User: The target is recombinase RecJ from Micrococcales: MYAIIIEAPDAPGLAERLRSLPALTEGAVLESPSSGRLSAVLAEPGPAIDVALEALRTPGVSVGVGISSGGPDDAGYASAYARAAVQRCTPAPSAGRAAFRNVFVEAADPALADAATGLARLLARLVGMRTEAEWRVVDLLVPGVRGQHRAVGEALGISPQAVSKALIRTGWHEQSEGRSGLVEIMRRLNNS

The starting minibinder is: MKITNDMSKDELLDEIMEFKEENGFKFSRRKGKKIIEKAAKNGISKIEIYVSAKVRMYRMQKR

The two are predicted to dock like this:
Amino acid sequence: MYAIIIEAPDAPGLAERLRSLPALTEGAVLESPSSGRLSAVLAEPGPAIDVALEALRTPGVSVGVGISSGGPDDAGYASAYARAAVQRCTPAPSAGRAAFRNVFVEAADPALADAATGLARLLARLVGMRTEAEWRVVDLLVPGVRGQHRAVGEALGISPQAVSKALIRTGWHEQSEGRSGLVEIMRRLNNS
Amino acid sequence: MKITNDMSKDELLDEIMEFKEENGFKFSRRKGKKIIEKAAKNGISKIEIYVSAKVRMYRMQKR
């Protein structure tokens, strides 16, 4: 099980945005256990990463990820690890500044959890440094779909070449590959 | 062994002390008992107390 705990200055506004994600519309429930905090428990690492990175676009947000399996209360253990992880965070102080301590992963294997944390922070830095114009392009892209640049360009009133340049500047392909690596590390944490 | 919320406070403390010994951390049994009693008064589960103690020892003592 993969638990996500989010601390945010505007938790209700963030929750409204997060509930539109496929990860949270298709079976996982986003809970608001207290003011300034959101939580979810997910069965898969990919959806968990997608929730975490969407939250980390917002300044002042901290995310803790907890991972546990192989026991009678995996959700309880995962949530306890996520609480420990979020307590380690220091959120980004303002928009356009990526804070490298705004996400942590905790699990039974602390060394492998550090590897997951390092990659999660690199991904969080990418999403935290994008401009609004760059986000308008990136938000329309689907990983693994070929030939989409023309359609995205038409939707935004820009050339396919401008779409391609935005992908390079934003590191969108690097984010997609880094996400795949983080999924693998998190699966291994779930199996340890 | 996995911690359950049904175990006693003394059994929980014994598991925390075993983790400390196995990993060579410093952790006082007397302080541990006080931590457990304070956390229980605040409604914190035994699973959360155990996980929090493990993560705190590993992350703050860096062995």

Where do they meet?

Model: All structures and outcomes here are computed, with nothing measured in an assay. The binder's third helix lies against a target helix carrying Y77, A80, Y81, R83, A84 and R88, and reaches target E106, P110 and D114. Its N-terminal loop sits by the target stretch from S68 to Y77.

User: What does swapping the binder's E to A at position 15 do?

Model: It is predicted to improve binding and becomes the running best. Neither residue at this first-helix position keeps contact with the target, so the interface offers no explanation. Alanine may help by favoring a helix.

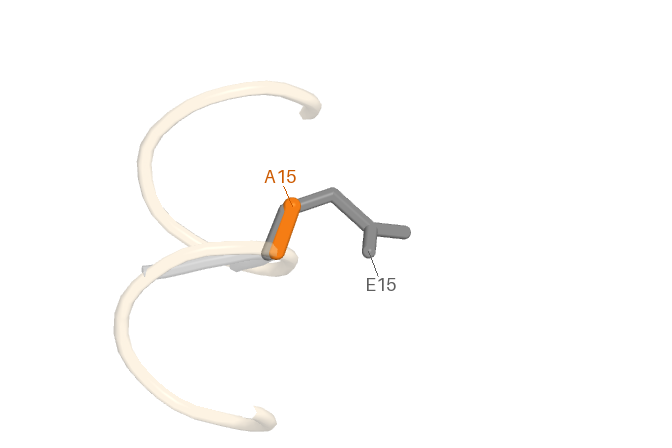
E to A at position 15 is shown with the old side chain gray and the new orange; target residues, blue in close-ups, are too distant to appear. Throughout, dashed lines are the polar contacts of just the one model drawn; the description keeps to bonds found in a majority of the models.

User: What about E to D at position 48, V to F at position 51 and Y to V at position 58?

Model: Together they are predicted to impair binding, and are dropped. All three third-helix positions keep their target partners: R83 for 48; Y77, A80 and Y81 for 51; P110 for 58. The binder's N-terminal loop gains some packing, but its K2 loses hydrogen bonds to target S68 and S69 and a salt bridge to D74. No single swap can be blamed.

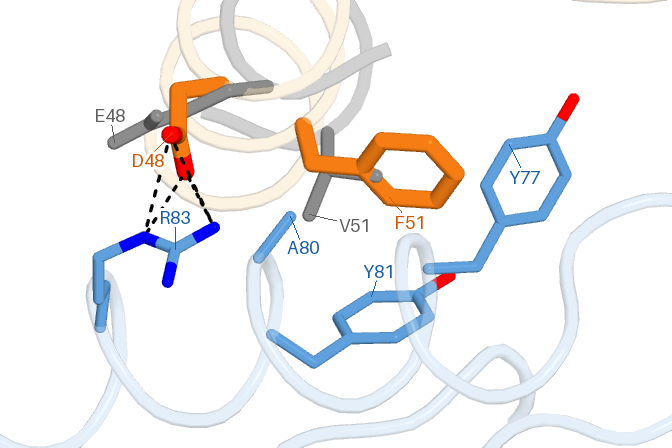
V to F at position 51 and E to D at position 48 appear with target Y77, A80, Y81 and R83.

User: And I to T at position 47, Y to F at position 58 and R to K at position 59?

Model: This round is predicted to impair binding greatly, so the running best stays. Beforehand, binder I47 rests against target D73 and Y77, binder Y58 meets target P110, and binder R59 forms salt bridges with target E106 and D114. The variant cannot be placed reliably, leaving its contacts unknown.

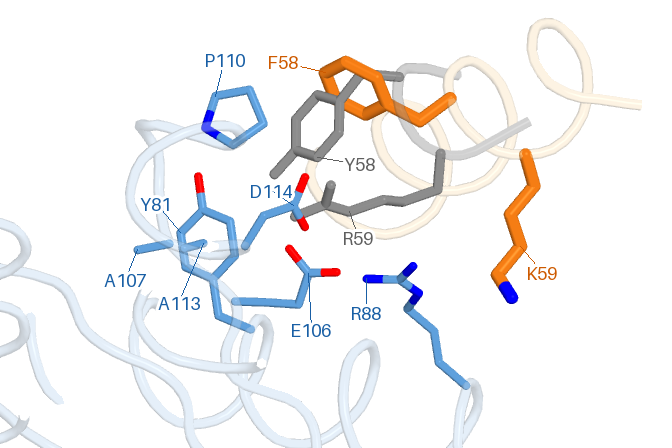
R to K at position 59 and Y to F at position 58 are overlaid on the earlier pose, near target E106, P110 and D114.

User: What happens with R to Q at position 59 alone?

Model: It is predicted to impair binding severely and is discarded. Arginine, though close to the target's positive R88, pairs with E106 and D114 and hydrogen-bonds to the P110 backbone. Neutral glutamine cannot form those salt bridges, a plausible cost, though there is no dependable pose to check.

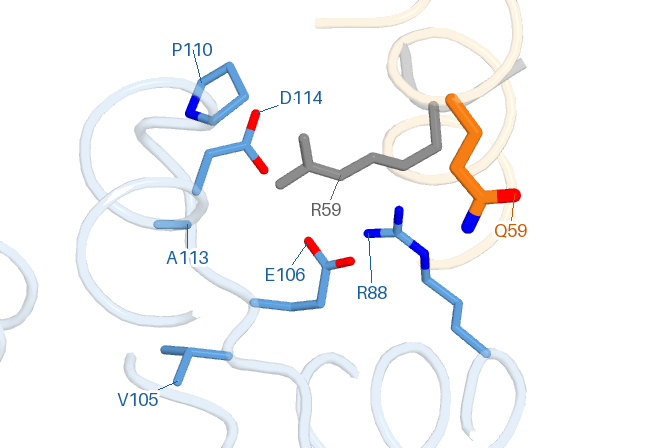
R to Q at position 59 is shown among target R88, E106, P110 and D114.

User: How about E to W at position 48?

Model: That is predicted to impair binding sharply, so E48 stays. Glutamate forms a salt bridge with target R83, whereas tryptophan is neutral and bulky. Either property could matter, but the variant's placement is uncertain.

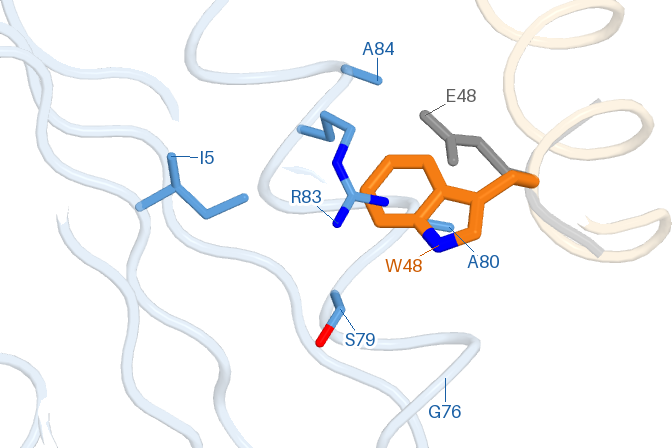
E to W at position 48 is laid onto the earlier pose beside target A80, R83 and A84.

User: And I to V at position 3?

Model: This swap is predicted to improve binding and joins the running best. Both loop residues hydrogen-bond to target Y77 through their backbone, while neighboring K2 loses its links to target S68, S69 and D74. The contacts do not explain the gain.

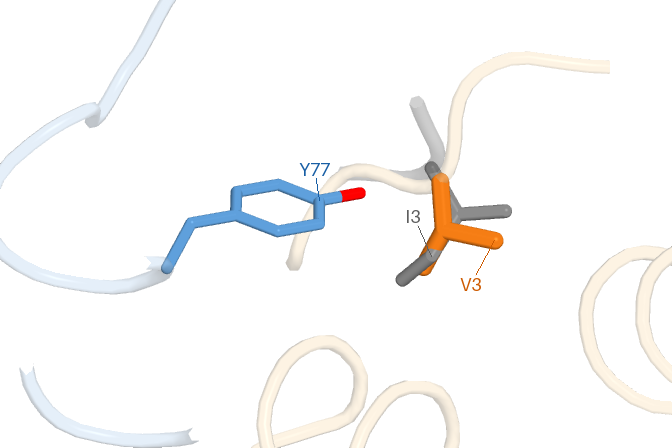
I to V at position 3 appears beside target Y77.

User: What of K to P at position 46, Y to W at position 58 and R to Q at position 59?

Model: The set is predicted to impair binding and is not kept. The larger W58 retains target P110, reaches A111 and hydrogen-bonds to D114, which also pairs with binder K62. However, Q59 keeps only its contact with target R88, and binder V55 loses target Y81. Position 46 has no lasting contact either way, but proline might disturb the third helix.

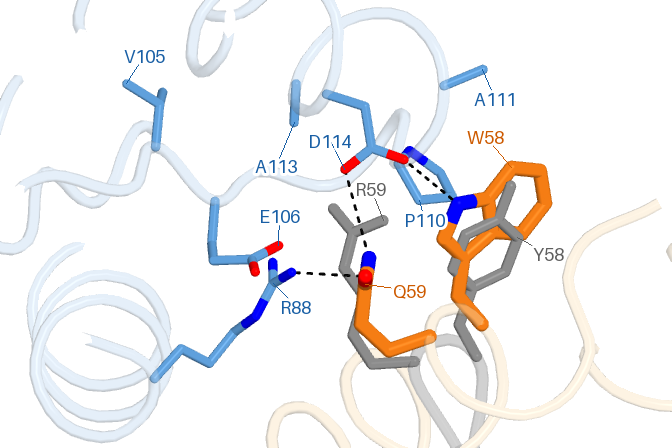
R to Q at position 59 and Y to W at position 58 are shown with target R88, P110, A111 and D114.

User: And K to R at position 2, with Y to W at position 58 and R to Q at position 59?

Model: This combination is predicted to improve binding, and all three swaps carry forward. Where K2 only grazes the target, R2 lies against G71, P72 and Y77, hydrogen-bonds to the P72 backbone and forms a salt bridge with D74. Arginine's broad, charged tip suits such multiple contacts. Binder W58, Q59 and K62 behave as in the previous round, and binder K54 gains a hydrogen bond to the target's A108 backbone. The difference between these rounds could reflect adding arginine, omitting proline, or both.

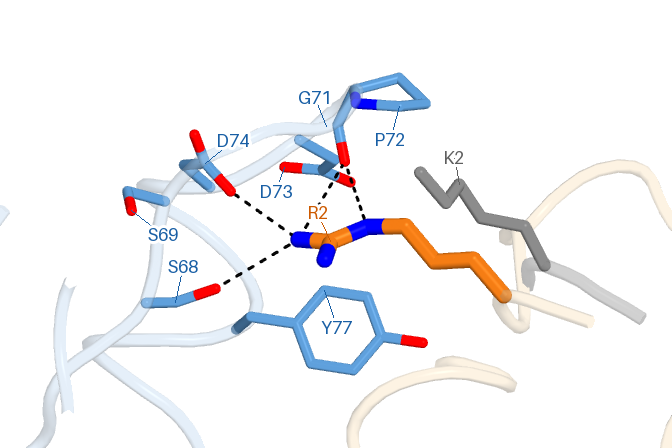
K to R at position 2 appears with target G71, P72, D74 and Y77.

User: What does K to R at position 54 do?

Model: Predicted binding is about the same, so K54 stays. Arginine keeps the hydrogen bond to target A108 but loses the one to Y81, suggesting that bond is dispensable here.

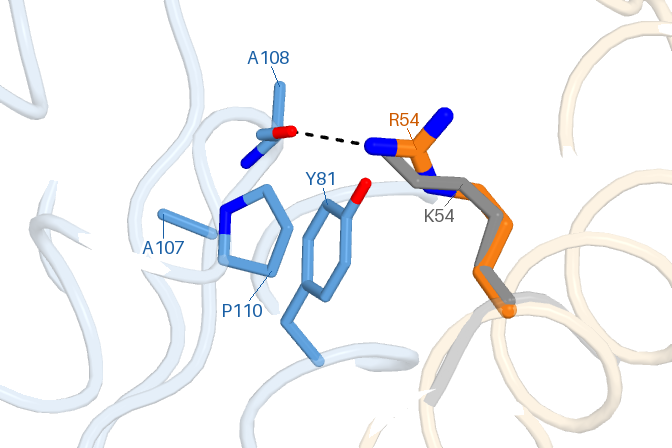
K to R at position 54 is shown near target Y81 and A108.

User: How about D to N at position 6, M to L at position 17 and E to S at position 22?

Model: They are predicted to impair binding greatly and are dropped. These loop and first-helix positions make no sustained target contact before or after. Yet binder Y50, K54 and W58 lose target Y77, A108 and A111, respectively, perhaps through a shift in the binder's fold.

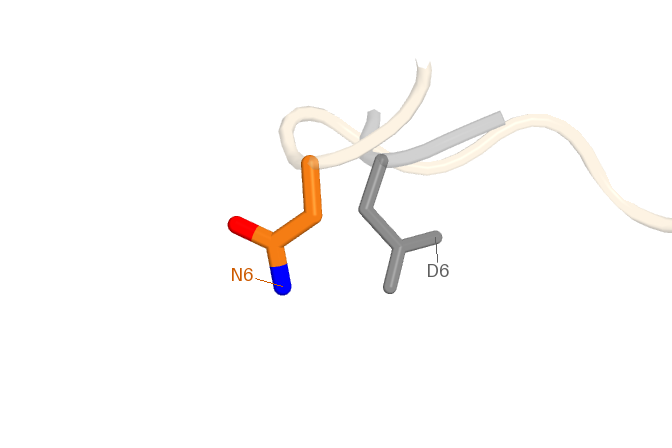
D to N at position 6 is shown with no target residue nearby.

User: And I to D at position 44?

Model: It leaves predicted binding essentially unchanged, and the running best stands. Neither residue in this loop steadily engages the target.

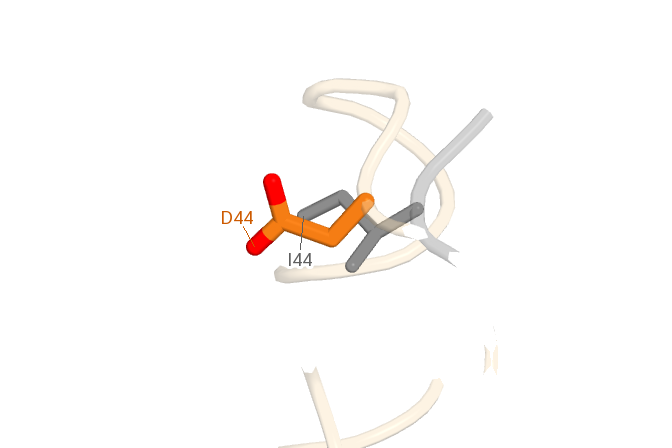
I to D at position 44 appears with no target residue in range.

User: What about F to Y at position 19?

Model: This is predicted to impair binding strongly, so F19 remains. Phenylalanine reaches from the first helix to target P110, a contact tyrosine loses. Binder Y50, K54 and W58 also lose target Y77, A108 and A111. The added hydroxyl may fit poorly in this setting.

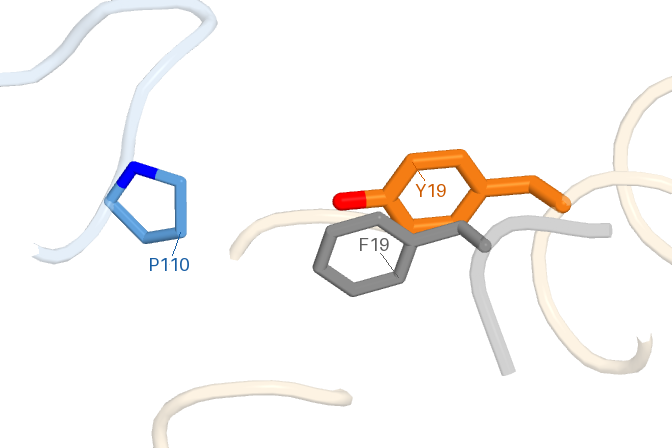
F to Y at position 19 is shown beside target P110.

User: Suppose F to Y at position 19 comes with I to D at position 44 and R to A at position 56?

Model: Binding is predicted to stay about level, and nothing is adopted. Y19 again loses target P110, and position 56 stays clear of the target. D44 now forms a salt bridge with target R83 as binder E48 loses its own. The companion swaps apparently offset the tyrosine, though neither can be credited alone.

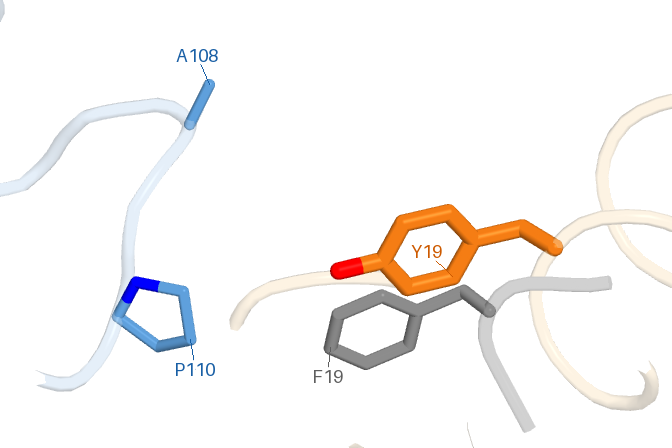
F to Y at position 19 appears with target A108 and P110.

User: And S to T at position 45?

Model: The swap is predicted to impair binding heavily and is discarded. Neither loop residue holds a target contact, so the cause is unclear. Threonine's branching might strain the loop.

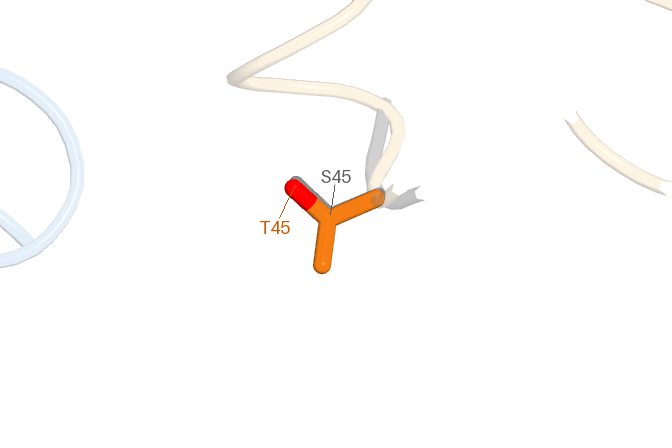
S to T at position 45 is shown with no target residue close by.

User: What does W to V at position 58 do?

Model: It is predicted to impair binding greatly, so W58 stays. Valine still touches target P110 but loses A111 and the D114 hydrogen bond, probably because it lacks tryptophan's reach and ring NH. Binder Q59 gains a hydrogen bond to target R88, but binder K62 now sits near that like charge, and binder K54 loses target A108.

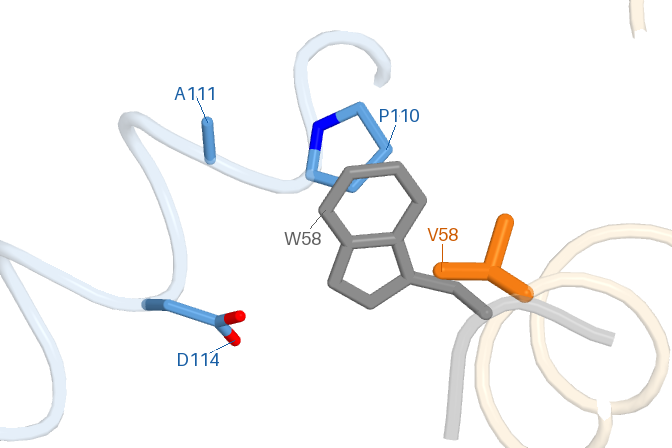
W to V at position 58 appears with target P110, A111 and D114.

User: Which design is best overall, and what does this target want?

Model: The best design is: MRVTNDMSKDELLDAIMEFKEENGFKFSRRKGKKIIEKAAKNGISKIEIYVSAKVRMWQMQKR

It carries R2, V3, A15, W58 and Q59, which together are predicted to improve binding greatly over the start, with a confidently modelled interface.

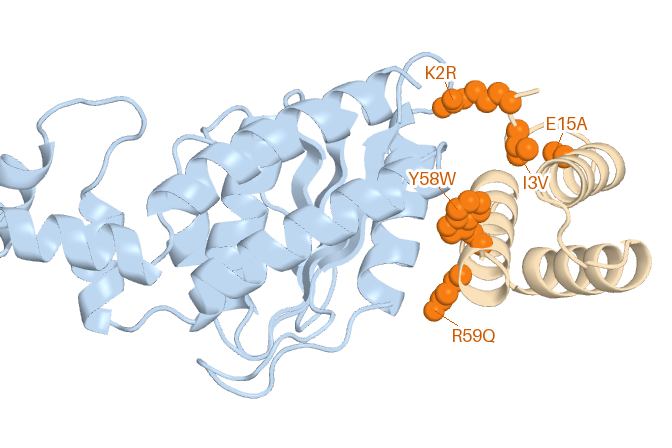
The whole complex shows the target pale blue, the binder pale orange and the changed side chains as orange spheres.

The predictions favor a nonpolar core of binder I47, Y50, V51 and V55 against target Y77, A80, Y81 and A84. Around it, they favor arginine at 2 for target P72 and D74, an acidic partner such as E48 for target R83, and lysine or arginine at 54 for the target's A108 backbone. Near target P110, they favor phenylalanine at 19 and tryptophan at 58, with a positive residue, binder R59 or K62, facing target D114.

They disfavor tryptophan at 48, valine at 58, and glutamine at 59 or tyrosine at 19 as lone swaps. They also favor keeping serine at 45, even though it has no steady target partner.